The target was a putative transposase, possibly a single domain of it: MYSYNRCDRNPERNHKKIRKKKGYFCLQVKGNQKALKEDIEDYFADKGFRKKLKGEGMYSRKTEKQRGRLETREYYYTEEIEWFIKRNKEWKEVKGIGASILTTEENGKKQEQKRYYITNITGEWKNL

The starting binder was a nanobody, numbered sequentially here rather than by an antibody scheme: QVQLQESGGGLVQTGGSLRLSCKASGRNFELRRAAWSRQAPGKQREFVASIIVKFDLEYYSGSVKGRFTVSRDNAKETVYLQMNDLKPEDSAVYYCAAYAKPYDQGDSTYPWYWGRGTQVTVSS

Here is the predicted structure of the unmutated complex.
């Protein structure tokens, strides 16, 4: 079922099909939505809430090694977002927010890429 | 630069209360997040509580939930930790940490600042 696929880099065509039928979405938050991104960044940067999400099973991690390159992908998710809706009322249809952190290690160099997501698709966060 | 100073530690009997303060000082900064941690002798530093200031959103470790309350006073640039129903296991040096944005710094990464700690001792 396409609606249960990962948010990260999902084809827009597939999202349009789901939205057209039931209004479901999973969208990456881009830099041109500065205020929205900053709120989500501040939440997922907090060590306390990261610990909370790990303890609640709202965290996953996958490590892959290919051609001497180590990639670690971490995912955090929450549906406890009343604070987010209060501050971002135009996004009241959002039911969850997420973050992914890609850490790449190659030749002693470590790089990190963070992405943030909003979705109204619940129950499928592990397929991000 | 931002500097953090904890105060309010001391000796208290089991069942008692203490209120810790963490005053952030400096020029042209925005306090964004704060956290309390503690370290007892011979143990690793552990998370106690955090607050995301602009959301007024708080989180507590399981060992202190229901007994401790983190809060803030915007006018004084101060974060508090109210500790009630204290137990000998709560004895530790308590540290405040803050994520503060100096207005005169550019984009991206904001530094964490750490206080020197304040001792809390709970007698049996």
């Amino acid at each position: 079922m396409y609606s249960y696929n990962r948010c990260d880099r999902n084809p827009e065509r597939n999202h349009k099909k789901i939205r057209k039928k039931k209004g479901y979405f999973c969208l990456q938050v881009k830099g041109n939505q500065k205020a929205l991104k900053e709120d989500i960044e501040d939440y997922f940067a907090d060590k306390g809430f990261r610990k909370k999400l790990k303890g609640e099973g709202m965290y996953s991690r996958k490590t892959e090694k290919q051609r001497g390159r180590l990639e670690t992908r971490e995912y955090y998710y929450t549906e406890e977002i009343e604070w987010f809706i209060k501050r971002n009322k135009e996004w009241k249809e959002v039911k969850g927010i997420g973050a992914s952190i890609l850490t790449t290690e190659e030749n002693g160099k470590k790089q990190e890429q963070k992405r943030y997501y909003i979705t109204n698709i619940t129950g499928e966060w592990k397929n991000l | 630069q931002v500097q953090l100073q904890e105060s309010g530690g001391g000796l208290v009997q089991t069942g008692g209360s203490l209120r810790l303060s963490c005053k952030a000082s400096g020029r042209n900064f925005e306090l964004r997040r704060a956290a309390w941690s503690r370290q007892a002798p011979g143990k690793q530093r552990e998370f106690v509580a955090s607050i995301i200031v602009k959301f007024d959103l708080e989180y507590y470790s399981g060992s202190v939930k229901g007994r401790f309350t983190v809060s803030r006073d915007n006018a004084k640039e101060t974060v508090y930790l109210q500790m009630n129903d204290l137990k000998p296991e709560d004895s530790a040096v308590y540290y405040c940490a803050a994520y503060a944005k100096p207005y005169d710094q550019g984009d991206s990464t904001y530094p964490w600042y750490w206080g020197r700690g304040t001792q809390v001792t709970v007698s049996s």

The site was mostly helical. The target offered an acidic stretch (E38, D39, E41, D42 and the loop residue D46) beside an aromatic patch (Y43, F49 and W83), with basic K52 and R87 nearby. The nanobody started out meeting this surface mainly through CDR2, helped by CDR1. Every structure and outcome below was computed, and none has been tested experimentally. Each trial made one or more swaps in the incumbent, the best design so far, and was judged against it.

Trial 1 made the CDR3 swap Y99F, and predicted affinity stayed about the same. Neither ring held a steady contact with the target, so removing the hydroxyl apparently changed little. The starting design remained the incumbent.

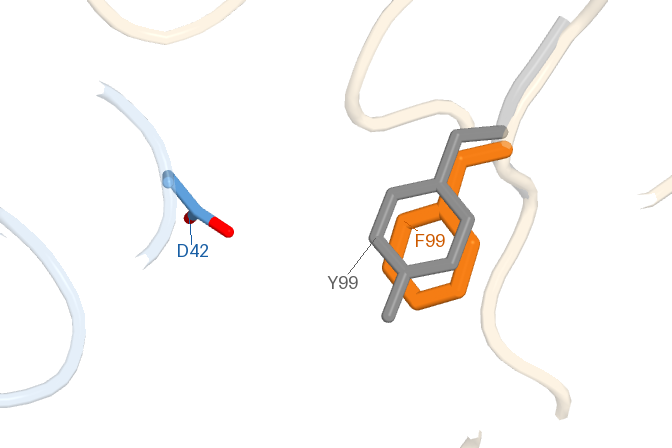
Y99F near target D42, with the old side chain in gray, the new one in orange and the target in blue. The close-ups each come from a single predicted structure, whose polar contacts are dashed; the text counts only contacts that most of the models share.

Trial 2 tried I52Y in CDR2, and predicted affinity fell sharply. The isoleucine had nestled against the target's Y43, D46 and F49, whereas the tyrosine variant could not be placed reliably. A large ring probably did not fit the space.

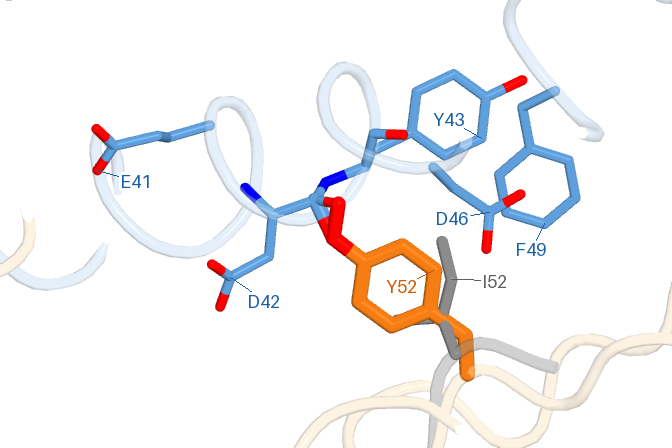
I52Y with target E41, D42, Y43, D46 and F49.

In trial 3, S50V in CDR2 was predicted to impair binding severely. The serine had hydrogen-bonded to target D46, and with valine no convincing complex emerged. Valine has no hydroxyl, so it likely left the carboxylate facing a greasy group instead of a donor.

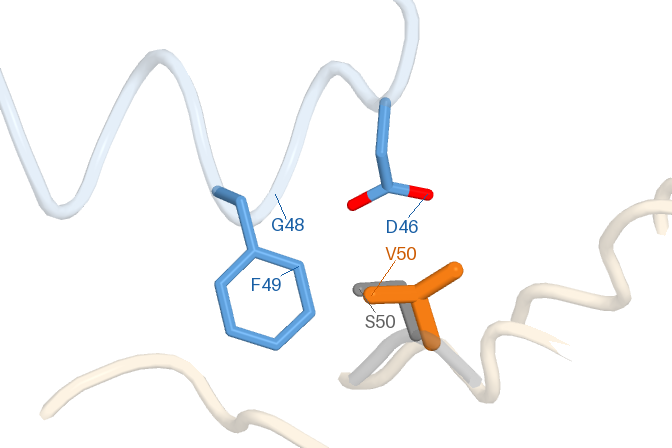
S50V laid onto the earlier design's pose, with target D46, G48 and F49.

Trial 4, I52Q, gave much lower predicted affinity. The isoleucine's packing against target Y43, D46 and F49 gave way to an uncertain binding mode. Glutamine is slimmer than tyrosine, so bulk alone seemed an incomplete explanation. Both replacements are longer and more polar than isoleucine, suggesting a need for something compact and hydrophobic.

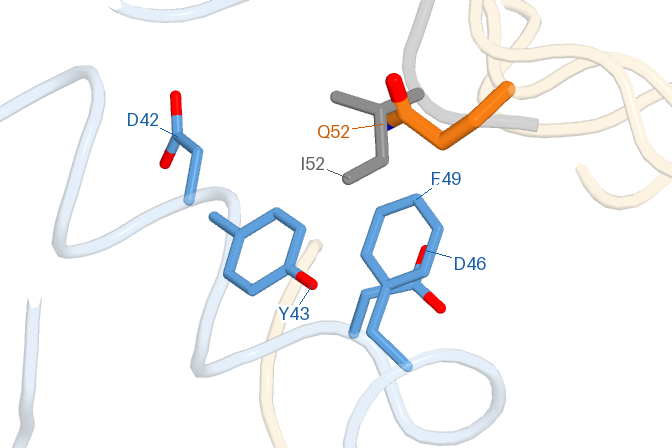
I52Q with target D42, Y43, D46 and F49.

With L57F in CDR2, trial 5 saw predicted affinity fall steeply. The leucine had lain against the target's Y43, F49 and W83, while the variant had no dependable placement. Adding a ring to an aromatic patch can look attractive, but rigid phenylalanine may have been unable to match leucine's fit.

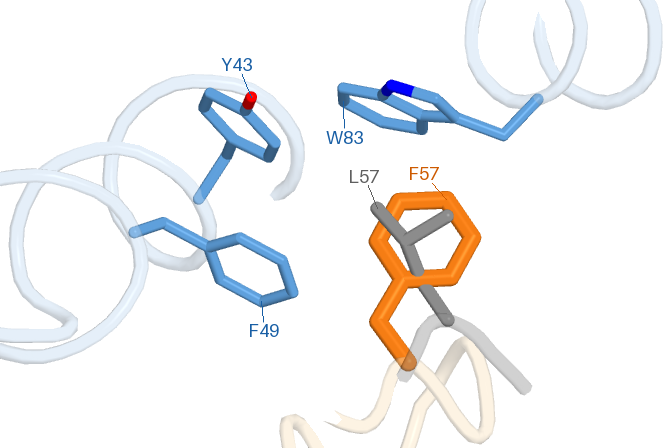
L57F with target Y43, F49 and W83.

Trial 6 introduced Y59E in CDR2 and left predicted affinity essentially unchanged. Glutamate touched the same target residues as tyrosine, G48, F49 and K52, without forming a salt bridge to the lysine. Elsewhere, binder R33 lost its packing against target D46. The ring appeared dispensable, but the swap was not kept.

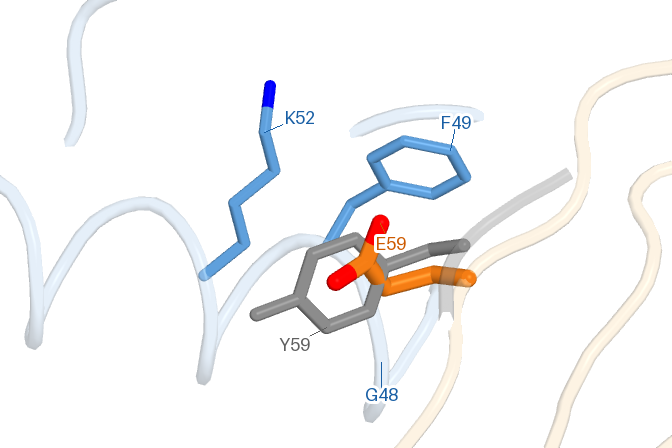
Y59E with target G48, F49 and K52.

Trial 7 made the CDR1 swap R32T, and predicted affinity rose, giving a new incumbent. The arginine had formed a salt bridge with target D42, while threonine made no steady contact. Binder R33 also stopped leaning on target D46. These losses do not explain the gain.

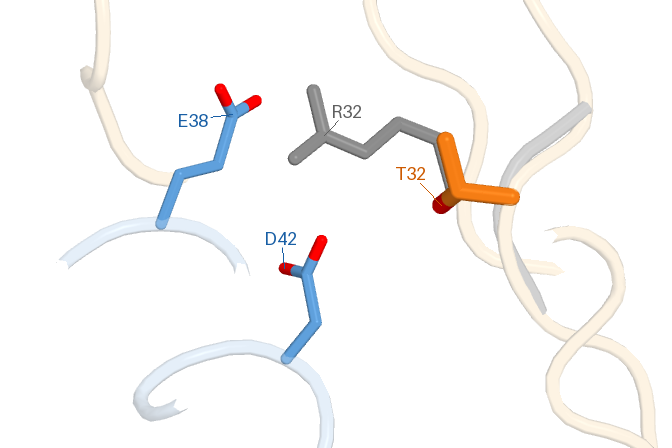
R32T with target E38 and D42.

Trial 8 combined S50E+F55G+Y59R in CDR2, and predicted affinity was far lower. No trustworthy pose remained. The swaps removed the serine that bonded to target D46, the phenylalanine that covered target D39, D42, Y43, W83 and R87, and the tyrosine beside target K52. Glutamate near D46 and arginine near K52 could both have met repulsion, but no single swap could be blamed.

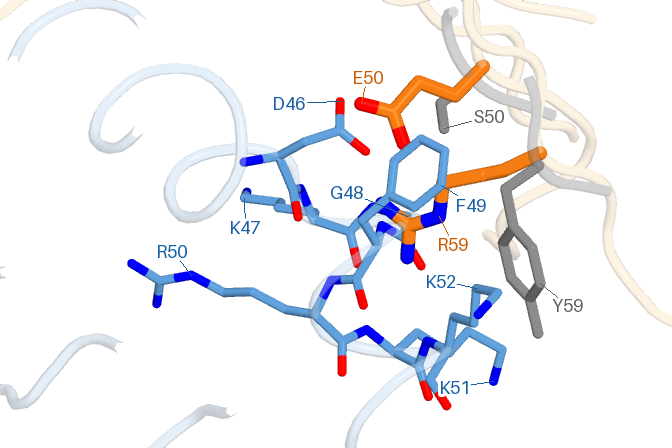
Y59R and S50E laid onto the earlier design's pose, with target residues D46 through K52.

In trial 9, R33V in CDR1 was predicted to improve binding, and it joined R32T in the incumbent. Arginine had rested on target A45 and hydrogen-bonded to its backbone, whereas valine sat against target D46. Around it, binder T32 gained contact with target D42, and binder Y99 with target A45. Binder K101 moved its salt bridge from target E38 to D42, and binder K54 lost a backbone hydrogen bond to target R87. The shorter side chain may have let neighboring residues settle against the helix.

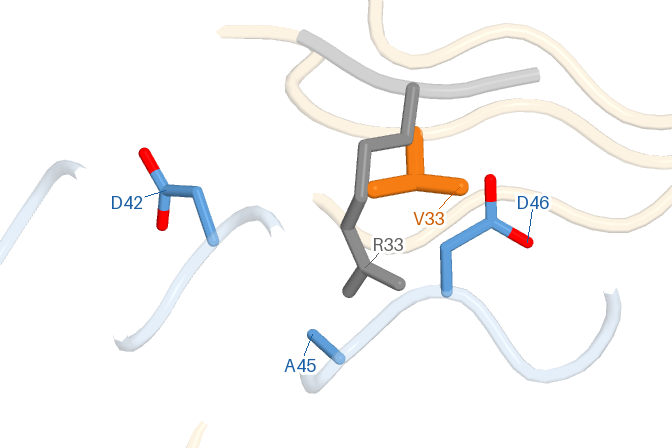
R33V with target D42, A45 and D46.

Trial 10 tested K54L in CDR2, and predicted affinity fell a long way. The lysine had packed against target D39 and D42 and formed salt bridges with them, despite lying near the positive charge of target R87. The leucine variant could not be positioned with confidence. In this background, losing a positive partner for those aspartates plausibly outweighed any relief from repulsion.

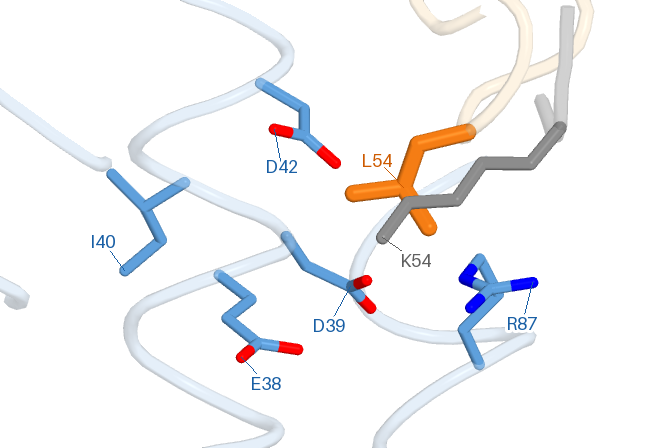
K54L laid onto the earlier design's pose, with target E38, D39, I40, D42 and R87.

The swap in trial 11, L57Y, was predicted to impair binding greatly. Tyrosine still reached the target's Y43, F49 and W83, but packing was lost between binder F47 and target K51, and between binder K54 and target D39. Together with L57F, this suggested that a ring here disturbed the wider fit, even when local contacts survived.

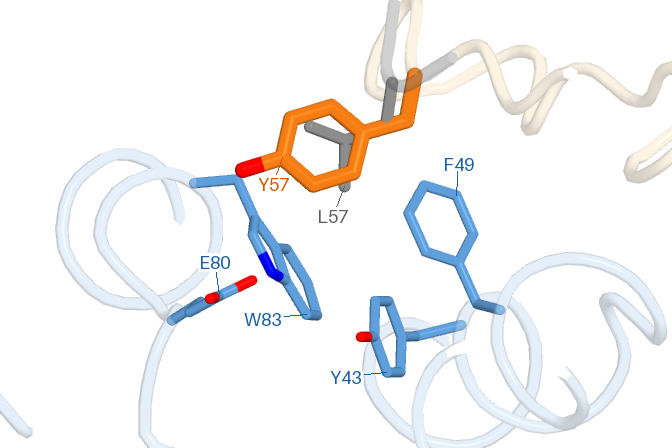
L57Y with target Y43, F49, E80 and W83.

Trial 12, E58T in CDR2, made no appreciable difference to predicted affinity and was set aside. Both side chains only grazed target F49, consistent with a position at the margin of the interface.

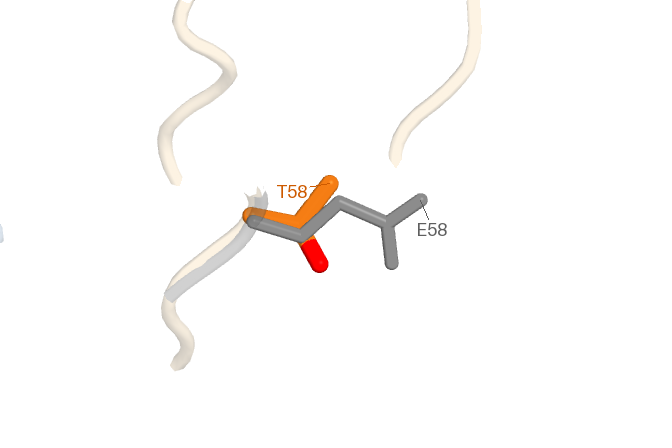
E58T, with no target residue close enough to be drawn.

After K101R in CDR3, the swap in trial 13, predicted affinity held level. Lysine had paired with target D42, while arginine bridged to E38, E41 and D42 and lay against E38. Binder W112 also gained contact with target A45. However, binder K54 lost its packing against target D39 and D42, as did binder F47 against target K51. The gains and losses may have cancelled, and the incumbent stood.

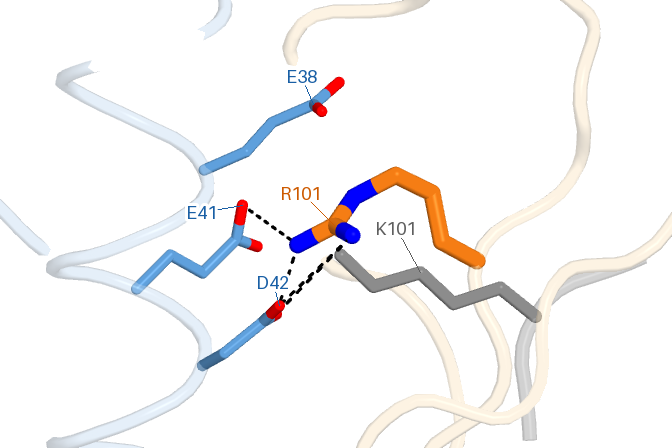
K101R with target E38, E41 and D42.

Trial 14 combined T32R+K54L+F55G across CDR1 and CDR2, and predicted affinity was higher, so this variant became the incumbent. The nanobody shifted on the target. Where threonine had simply touched target D42, the restored R32 formed salt bridges with E38, D39 and D42, though it lay near the like charge of R87. Binder L54 gave up the lysine's salt bridges and rested against target R87. G55 only brushed target W83 and R87, in place of the ring's broad contact.

In the new pose, binder V33 and I52 both reached target D42, and I52 gained target W83 while leaving D46. Binder K101 lost its bridge to target D42. K54L alone had been very costly, so its effect depended on its companions. One reading is that R32 took over the aspartates while glycine made room for the shift, although the trial did not separate their contributions.

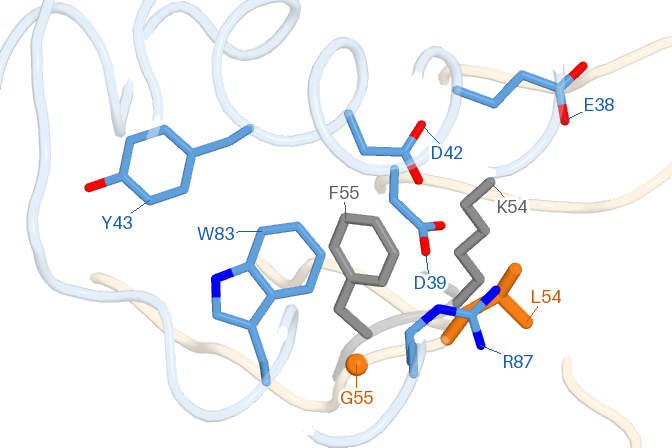
F55G and K54L with target E38, D39, D42, Y43, W83 and R87.

Trial 15 made the CDR3 swap Y110T, and predicted affinity barely moved. Tyrosine had lain against target E38 and hydrogen-bonded to it, while threonine had no lasting contact. That interaction apparently added little, perhaps because E38 had other partners in binder R32 and K101. The swap was not carried forward.

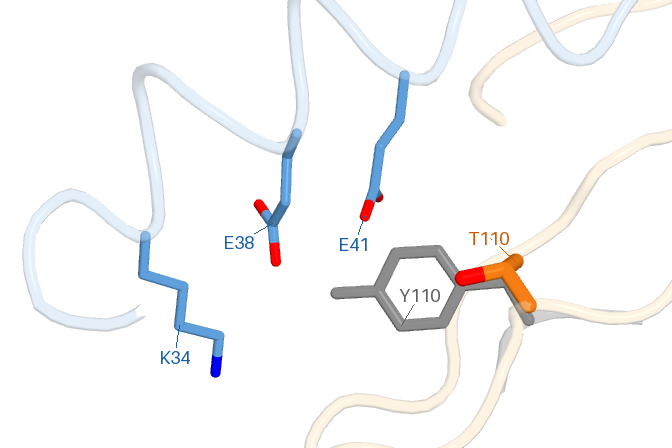
Y110T with target K34, E38 and E41.

The best design overall came from trial 14. With position 32 back to arginine, it differed from the start by R33V+K54L+F55G. Its predicted affinity was far higher than the starting design's, and its interface was modelled with confidence.

Its sequence was: QVQLQESGGGLVQTGGSLRLSCKASGRNFELRVAAWSRQAPGKQREFVASIIVLGDLEYYSGSVKGRFTVSRDNAKETVYLQMNDLKPEDSAVYYCAAYAKPYDQGDSTYPWYWGRGTQVTVSS

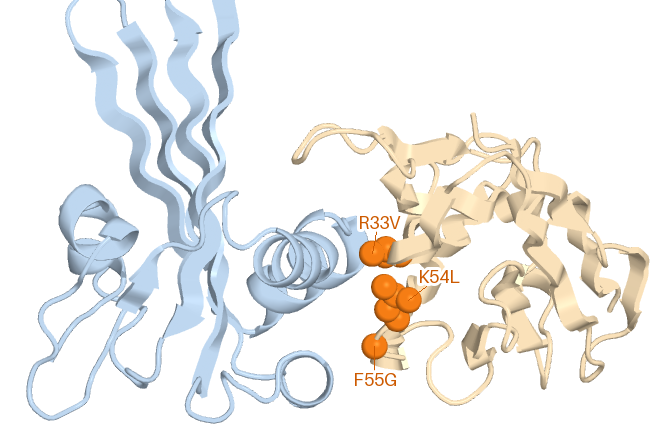
The final complex, with the target in pale blue, the binder in pale orange and the side chains that differ from the start as orange spheres.

For this target, the predictions favored compact, aliphatic side chains against the aromatic patch, supplied by binder I52 and L57, and a small hydrogen-bond donor, binder S50, facing target D46. They also favored a positive partner for target D39 and D42, first binder K54 and finally R32. Valine was preferred to arginine at binder position 33, while leucine at 54 and glycine at 55 were favored only together and alongside R32.

Binder positions 58, 59, 99, 101 and 110 each tolerated the single swap tried, and extra salt bridges from 101 brought no predicted gain. The changes to avoid in the binder were rings at 57, longer and more polar residues at 52, loss of the serine at 50, and removal of the charge at 54 without another positive residue to meet the target's aspartates.